Target, 3-dehydroquinate dehydratase from a Marinimicrobia bacterium: MNIIILHGPNMNLFGLRSANNDERITLDKINRSLKHEARKLNTTLKIFQTQSIAKGINFIHRNRNTADGCIITPCAWSRNGFELLDAIAVCRIPTVEVQLNIAFDSLSFGKNSIFSKVCICSETGNPYQAYSSALATITTYLNSD

Starting design, a 67-residue minibinder: HPDYYYTSDAEGLRGALSKEVRLRYLASDLRFFIELYRESPPGSPNREFAAANIAEIRAEMARVRAQ

In silico complex, binder last:
Amino acid sequence: MNIIILHGPNMNLFGLRSANNDERITLDKINRSLKHEARKLNTTLKIFQTQSIAKGINFIHRNRNTADGCIITPCAWSRNGFELLDAIAVCRIPTVEVQLNIAFDSLSFGKNSIFSKVCICSETGNPYQAYSSALATITTYLNSD
Amino acid sequence: HPDYYYTSDAEGLRGALSKEVRLRYLASDLRFFIELYRESPPGSPNREFAAANIAEIRAEMARVRAQ
Repeated sequence: MNIIILHGPNMNLFGLRSANNDERITLDKINRSLKHEARKLNTTLKIFQTQSIAKGINFIHRNRNTADGCIITPCAWSRNGFELLDAIAVCRIPTVEVQLNIAFDSLSFGKNSIFSKVCICSETGNPYQAYSSALATITTYLNSD
Repeated sequence: HPDYYYTSDAEGLRGALSKEVRLRYLASDLRFFIELYRESPPGSPNREFAAANIAEIRAEMARVRAQ
């Protein structure tokens, strides 16, 4: 099965958030852990990180016919990314959102995320565990049809 | 500056990989989680996550070798 992963604004600098919490977690390490999980689950990944909501929308559009599911880290898009929300809804891609633990989301972007309206669920907690859980959830959902 | 993009190897996703290729991927993953374990404080969630993956990967390597 084919899962697309969209990381929102500033996820490329996750290492800075992590360092403020005395940790050494980076987006590259998160994605490396996801690649391991995907191999275990026999799942194809496409991972895209962007600051541009328009590029995020185009990523959803380009993959709408080949992607079986989606994992999104909305970041600040949680507050006002309605055009991306609508793109997910229109394309009908089953989606799990990942909300960063409060230690890594000091502005609380994930609180009252607009994406909860279209996502199967929201995964939170420690970053490695949250993404591992998100991938397990979306693959279980897709295999149960 | 540039947006990050990755697509996984289709060879790694078909499940019909040779024993040698499967063991190579598992060894690479094992090295990653050993490093994560070493850099994580005792009792931390990151160390626990790494330890669980190390144990699982070692068990899987043993299963693959026995095939």

The site has two parts. The binder's N-terminal strand pairs with the target strand running from Thr44 to Thr50. The binder's two helices lie against a target helix presenting Lys29, Arg32, His36, Arg39 and Lys40, a strongly basic face, and reach across to target Tyr128. All structures and binding changes here come from computational prediction, with nothing measured in the lab. Each mutant is made from, and compared with, the best design so far, called the reference.

## Mutant 1: Asp3 and Asn46

The binder edits are aspartate 3 to tryptophan and asparagine 46 to tyrosine. Asp3 rests against target Phe48, hydrogen bonds to Thr50 and forms a salt bridge with Lys55. Binder Asn46, in the second helix, hydrogen bonds to target Glu23 and Asn126 and touches Tyr128.

The double substitution sharply reduces predicted affinity, and no reliable bound arrangement emerges. Both edits trade small polar groups for bulky rings, probably disrupting those bonds, but their effects can't be separated.

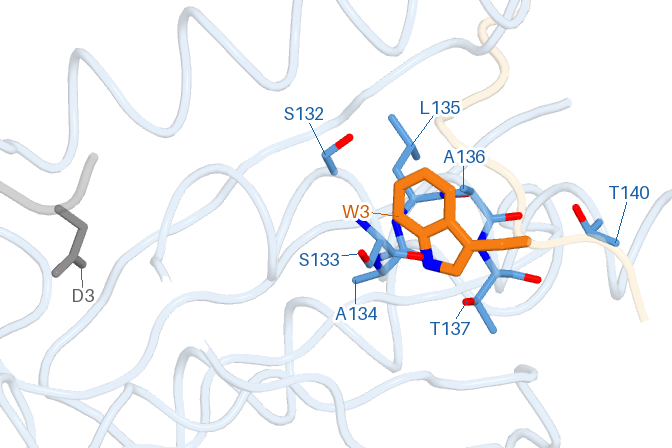
Aspartate 3 to tryptophan, overlaid on the reference pose, with the old side chain gray, the new one orange and target residues, including Ser132 to Thr137, blue. Each close-up shows one of several predicted models, with close polar atoms joined by dashes; the description keeps to bonds found in a majority of the models.

## Mutant 2: Ile57

This edit is isoleucine 57 to threonine, in the binder's second helix, where the isoleucine leans on target His36.

The change appears to compromise binding in the model. Thr57 only grazes the histidine, suggesting that a smaller, more polar side chain covers the ring too poorly.

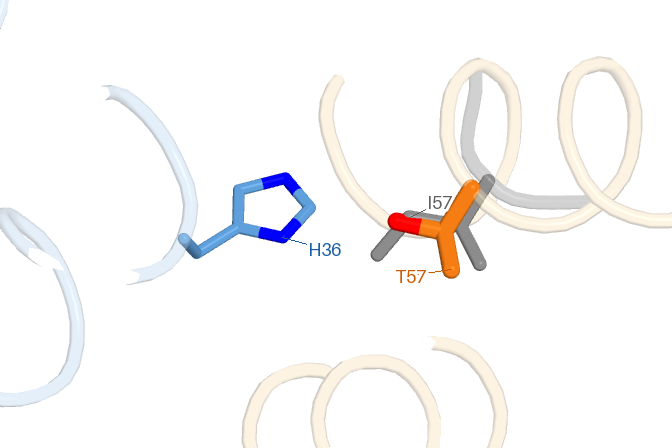
Isoleucine 57 to threonine beside target His36.

## Mutant 3: Tyr4 and Leu13

Here tyrosine 4 and leucine 13 both go to glutamate. Tyr4, in the binder's strand, contacts target Gln49 and pairs with its backbone. Leu13, in the following binder loop, sits against target Thr43 and Thr44.

With both in place, the binder is predicted to bind far worse. It can't be placed with confidence, so the new contacts are unknown. Putting charges where hydrophobic surface meets the target may be costly at either position.

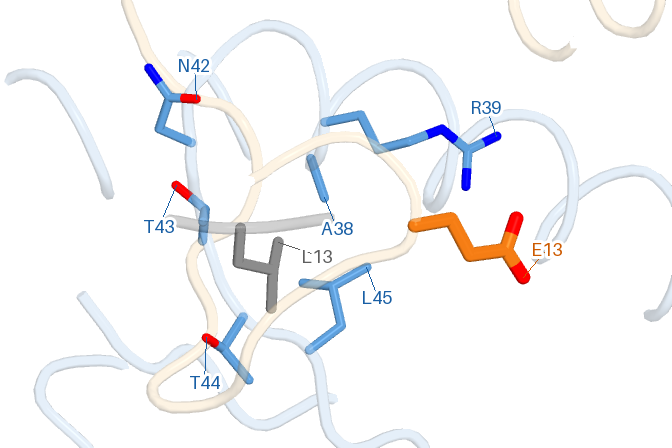
Leucine 13 to glutamate, overlaid on the reference pose, near target Arg39, Asn42, Thr43 and Thr44.

## Mutant 4: Ala10

Alanine 10 to glutamate changes a binder loop residue with no lasting target contact.

After this edit, the binder is expected to gain affinity, and it becomes the reference. Glu10 finds no steady partner either, so contacts don't explain the gain. Extra negative charge might suit the basic site from a distance.

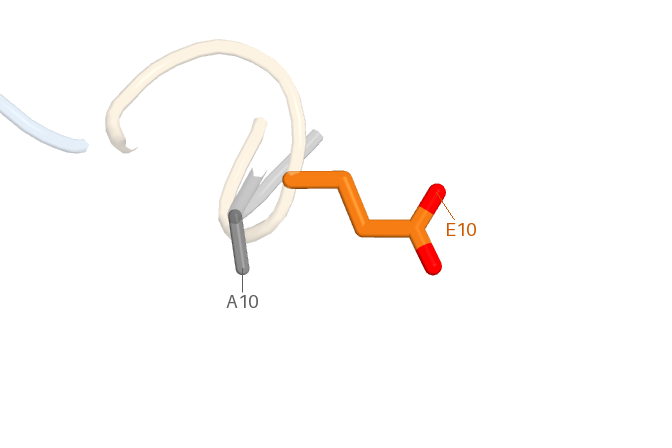
Alanine 10 to glutamate, with no target residue close enough to draw.

## Mutant 5: Glu11

Next door, glutamate 11 to arginine reverses the charge of another binder residue that doesn't consistently reach the target.

The computed call is no real difference, and the reference keeps Glu11. Arg11 also stays unengaged. That tolerance argues against net charge alone governing this loop.

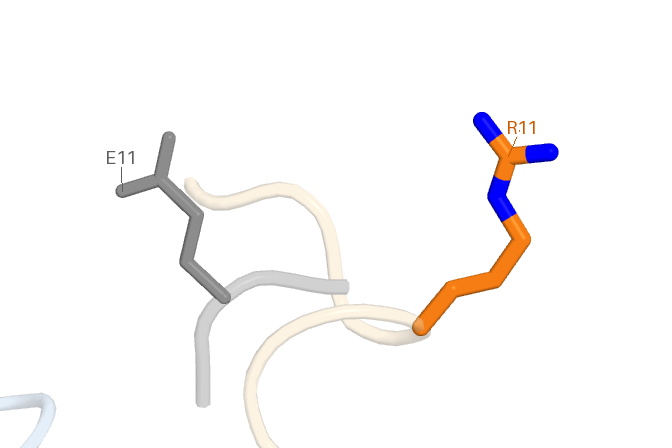
Glutamate 11 to arginine, with the old binder overlaid on the new pose and no target residue nearby.

## Mutant 6: Thr7 and Pro41

This mutant combines threonine 7 to lysine with proline 41 to lysine. Thr7, in the binder's strand, only brushes target Leu45 and Lys46. Pro41, between the binder's helices, has no stable target contact.

The pair enhances predicted affinity, and both edits join Glu10 in the reference. Binder Lys7 lies against target Lys46 despite their like charges, while binder Lys41 just reaches target Asp22. Packing along the lysine's hydrocarbon stem could help, as could weak attraction to the aspartate, but neither edit is tested alone.

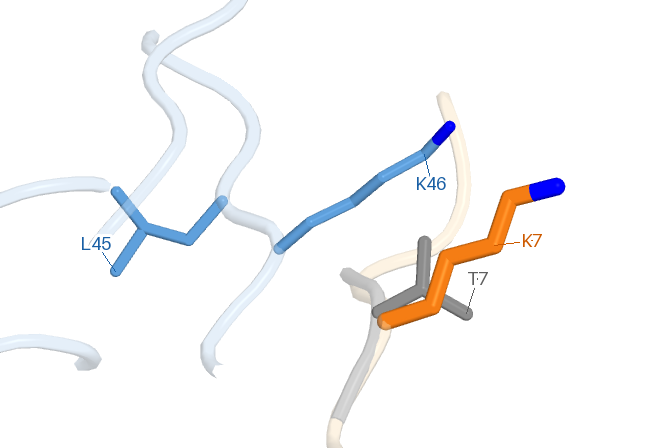
Threonine 7 to lysine beside target Leu45 and Lys46.

## Mutant 7: Tyr6

The edit is tyrosine 6 to glutamine. In the middle of the binder's strand, Tyr6 nestles against target Lys35 and Ile47 and shares a backbone hydrogen bond with Ile47.

In the prediction, this appears to weaken binding. Gln6 hardly reaches either partner, and nearby packing is lost between binder Asp3 and target Thr50, and between binder Tyr4 and target Ile47. The ring probably steadies the whole strand by bridging the target's helix and strand.

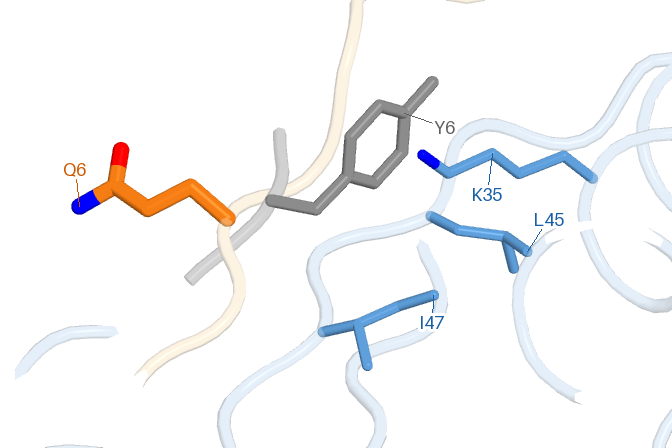
Tyrosine 6 to glutamine with target Lys35, Leu45 and Ile47.

## Mutant 8: Leu13 and Arg38

Leucine 13 to isoleucine comes with arginine 38 to glutamate. In the current reference, Leu13 touches target Asn42 and Thr44, while Arg38, in the binder's first helix, has no regular target partner.

With these in place, the modelled binder binds worse. Ile13 contacts target Asn42, Thr43 and Thr44, and binder Glu38 stays out of the interface. The contacts offer no explanation, and either edit could be responsible.

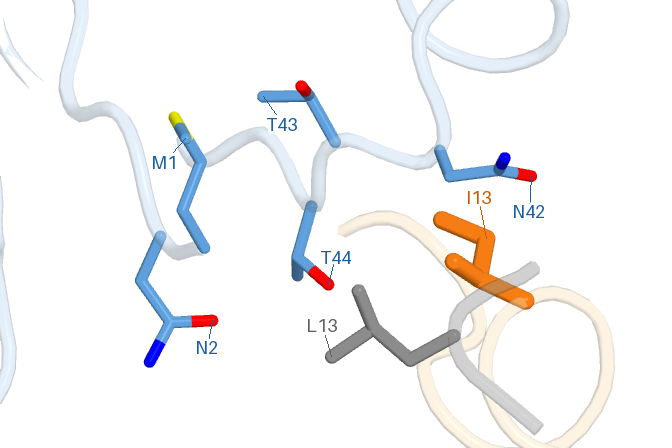
Leucine 13 to isoleucine near target Met1, Asn2, Asn42, Thr43 and Thr44.

## Mutant 9: Tyr6 and Glu39

The edits are tyrosine 6 to histidine and glutamate 39 to aspartate. Tyr6 spans target Lys35 and Ile47, and Glu39, in the binder's first helix, forms a salt bridge with target Lys29.

The predicted verdict is much worse. His6 keeps the backbone bond to target Ile47 but loses the side-chain packing, and binder Tyr4 also comes off Ile47. Binder Asp39 switches to target Arg24. Histidine may be too small and polar to replace tyrosine, though the rerouted salt bridge could also contribute.

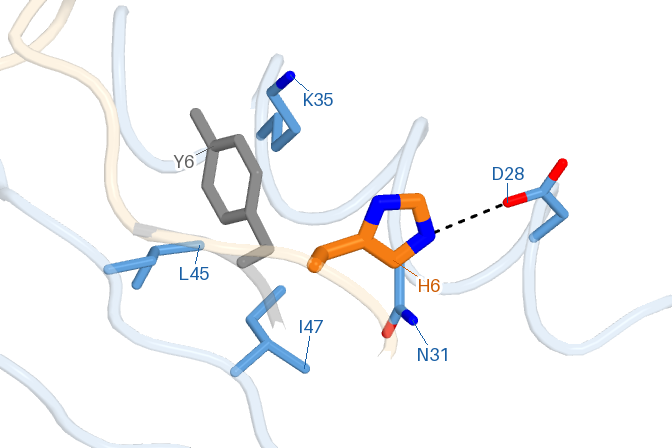
Tyrosine 6 to histidine near target Asn31, Lys35, Leu45 and Ile47.

## Mutant 10: Phe32

Phenylalanine 32 to threonine alters the binder's first helix, where the ring lies across target Lys29, Arg32 and Ser33.

The substitution greatly reduces computed affinity. Thr32 touches only target Arg32, which loses its bonds to binder Ser28 and Asp29. New contacts from binder Phe33 to target Ser33 and binder Glu39 to target Arg24 don't compensate. Lysine and arginine have long nonpolar stems, and the ring likely covers them while holding the arginine in position for its polar partners.

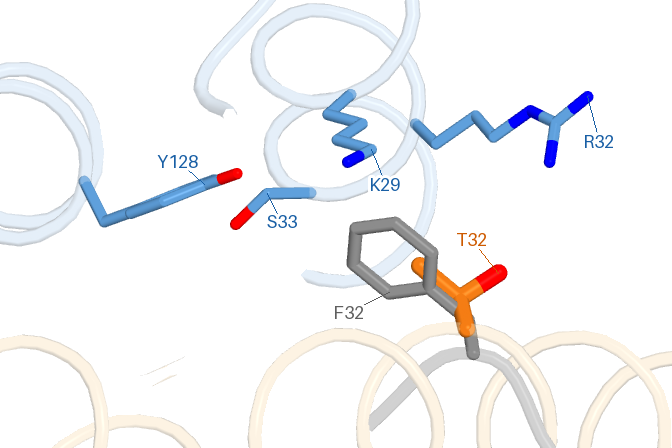
Phenylalanine 32 to threonine with target Lys29, Arg32, Ser33 and Tyr128.

## Mutant 11: Val21

Valine 21 to threonine changes a residue of the binder's first helix that makes no persistent target contact.

The edit appears neutral in the model and isn't kept. Thr21 likewise stays clear of the target, and its similar shape presumably disturbs little.

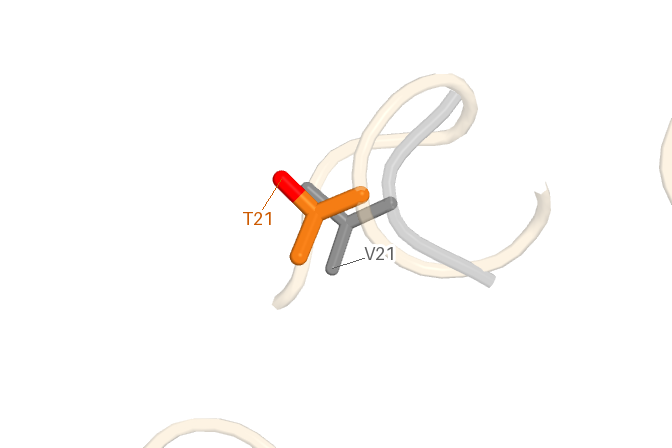
Valine 21 to threonine, with no target residue in drawing range.

## Mutant 12: Phe33

The edit is phenylalanine 33 to methionine. From the binder's first helix, Phe33 presses against target His36.

With methionine there, the binder is expected to bind much more weakly. Met33 still touches the histidine, so a lost contact isn't the explanation. A flat, rigid ring may fit the imidazole, or support the binder's own helices, better than a flexible chain.

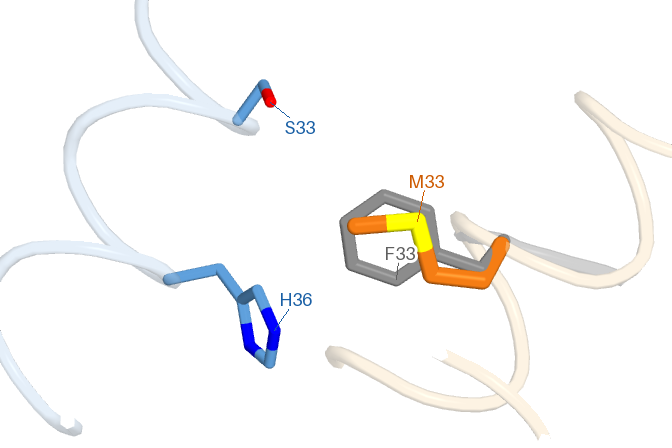
Phenylalanine 33 to methionine beside target Ser33 and His36.

## Mutant 13: Asp29 and Phe49

Aspartate 29 to asparagine is paired with phenylalanine 49 to tyrosine. Binder Asp29 forms salt bridges with target Arg32 and Arg39 and hydrogen bonds to His36. Phe49, in the binder's second helix, rests on target Tyr128, Gln129 and Ser132.

After these edits, the binder shows a large predicted loss in affinity. Asn29 manages only a hydrogen bond to target Arg32. Tyr49 stays on target Tyr128 but leaves Gln129 and Ser132, hydrogen bonding to Glu37 instead. Neutralizing an acid between arginines is plausibly expensive, and so is displacing the ring; this mutant can't apportion the cost.

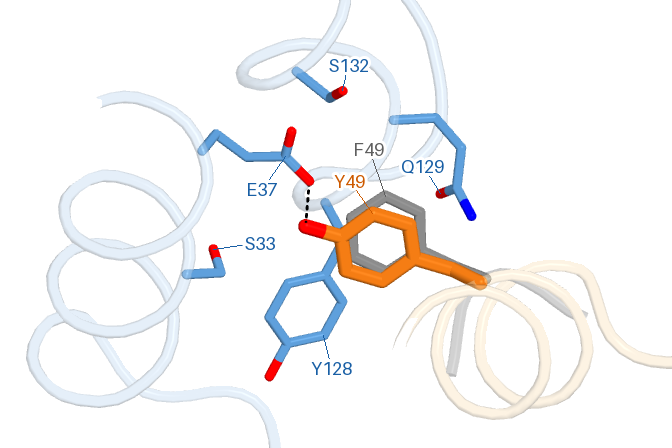
Phenylalanine 49 to tyrosine with target Glu37, Tyr128, Gln129 and Ser132.

## Mutant 14: Glu56

Glutamate 56 to arginine changes a residue in the binder's second helix that lies against target Lys40 and pairs with its charge.

The modelled call is far worse. Arg56 remains against the lysine, now positive beside positive, and binder Ser28 and Asp29 lose their bonds to target Arg32. Repulsion and added bulk probably unsettle the helices along this basic face.

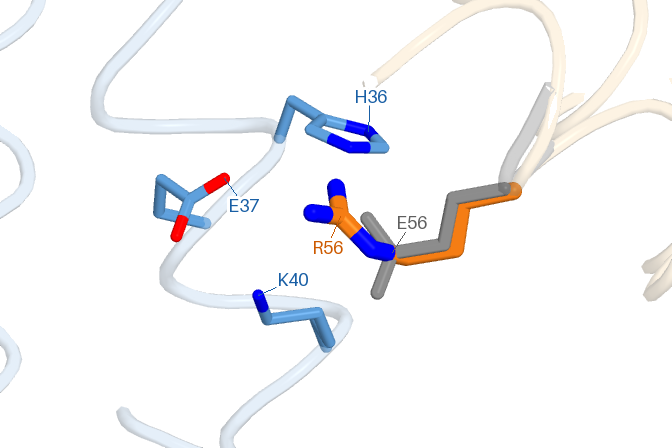
Glutamate 56 to arginine near target His36, Glu37 and Lys40.

## Mutant 15: Phe32

This time the edit is phenylalanine 32 to arginine, replacing the binder ring that covers target Lys29, Arg32 and Ser33.

The substitution cuts predicted affinity severely, leaving no trustworthy bound structure. As with threonine, losing the broad nonpolar face is a likely cause, perhaps compounded here by a positive charge among basic neighbors.

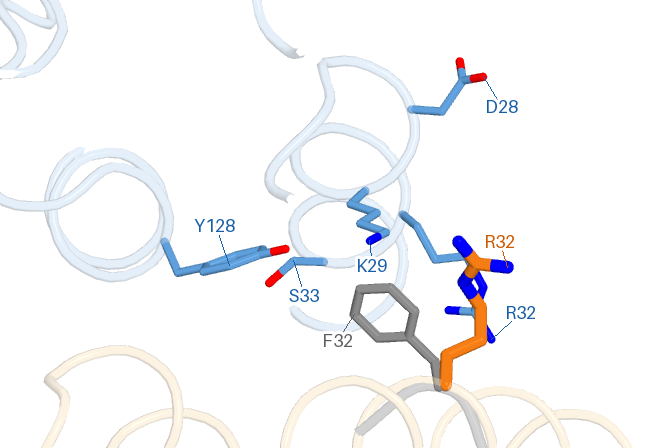
Phenylalanine 32 to arginine, overlaid on the reference pose, near target Lys29, Arg32, Ser33 and Tyr128.

## Mutant 16: Leu17

Leucine 17 to alanine falls in the loop before the binder's first helix. Leu17 has no sustained contact with the target.

The edit appears to boost computed binding and enters the reference. Ala17 makes no steady contact itself, but its neighbors do. Binder Leu13 now touches target Arg39, binder Arg14 pairs backbone to backbone with that arginine, and the backbone of binder Gly15 bonds to target Asn42. The smaller side chain may let the loop settle onto the end of the target helix. Binder Glu56 loses its salt bridge to target Lys40, so that bridge seems dispensable.

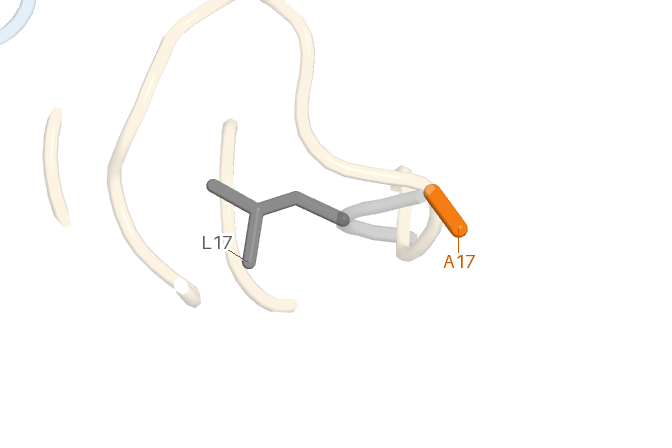
Leucine 17 to alanine, with no target residue near enough to show.

## Mutant 17: Tyr6

Tyrosine 6 to glutamate puts an acid at the binder strand position that touches target Lys35 and Ile47.

With Glu6 in place, the binder is predicted to bind far worse. The pose shifts, and Glu6 lands against target Phe48 instead of pairing with Lys35. Binder Asp3 loses its hold on target Phe48 and Thr50. As with glutamine and histidine, the likely lesson is that tyrosine's packing keeps the strand seated.

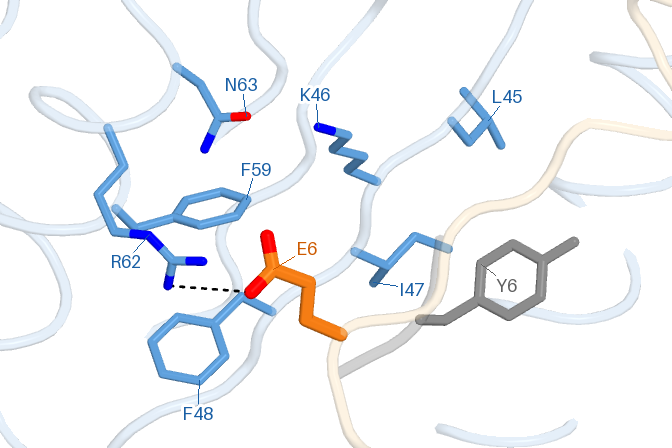
Tyrosine 6 to glutamate near target Ile47, Phe48, Phe59 and Arg62.

## Mutant 18: Phe49

Phenylalanine 49 to tryptophan enlarges the binder ring resting on target Tyr128, Gln129 and Ser132.

After the edit, the expected affinity falls far below that of the reference. Trp49 keeps target Tyr128 and Gln129 but exchanges Ser132 for Ser33. Farther away, binder Leu13 and Arg14 let go of target Arg39, although binder Glu56 regains its salt bridge. Together with the tyrosine in mutant 13, this suggests a spot sized for phenylalanine, where extra bulk nudges the rest of the binder.

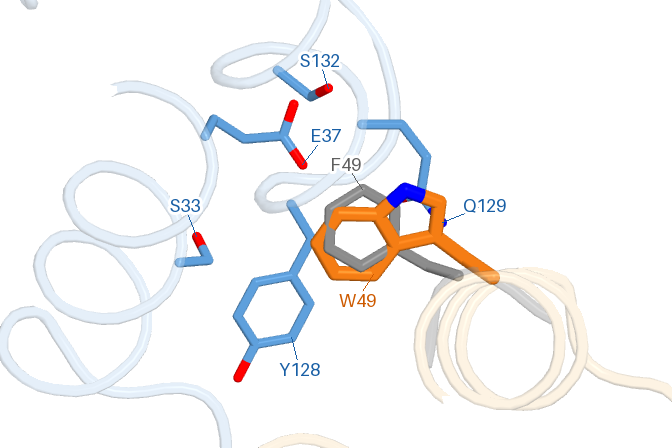
Phenylalanine 49 to tryptophan with target Ser33, Tyr128, Gln129 and Ser132.

## What the predictions favor

The best design overall is mutant 16: HPDYYYKSDEEGLRGAASKEVRLRYLASDLRFFIELYRESKPGSPNREFAAANIAEIRAEMARVRAQ

It carries threonine 7 to lysine, alanine 10 to glutamate, leucine 17 to alanine and proline 41 to lysine. It is predicted to bind far better than the starting design, with a confidently modelled interface.

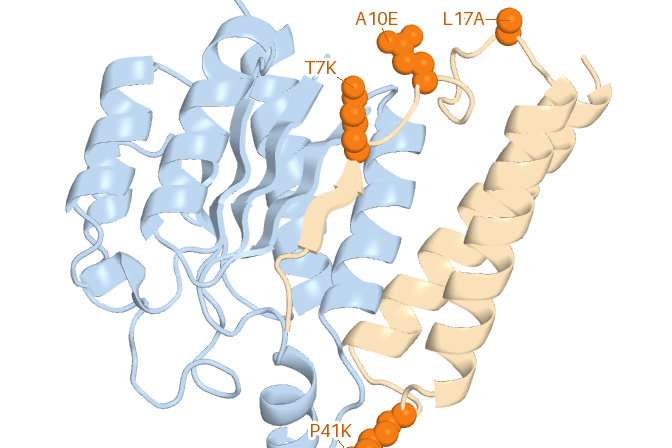
The final complex, with the target pale blue, the binder pale orange and side chains that differ from the start as orange spheres.

Along the target's strand, the predictions favor backbone pairing supported by tyrosine at binder position 6. Against the target's helix, they favor binder Phe32 over the stems of target Lys29 and Arg32, and binder Phe33 and Ile57 around target His36. Binder position 49 suits phenylalanine, rather than a larger ring, beside target Tyr128.

The favored design also meets the basic face with acids: binder Asp29 at target Arg32 and Arg39, binder Glu39 at target Lys29, and binder Glu56 near target Lys40. The case for binder Asp29 and Glu39, like that for Asp3, Tyr4, Leu13 and Asn46, rests on contacts and paired edits, so it is less certain.

Avoid smaller or polar replacements at the hydrophobic anchors, and positive charge at binder positions 32 and 56. The predicted gains all come from positions with little or no initial target contact, so keep the anchors and explore the loops and edges around them.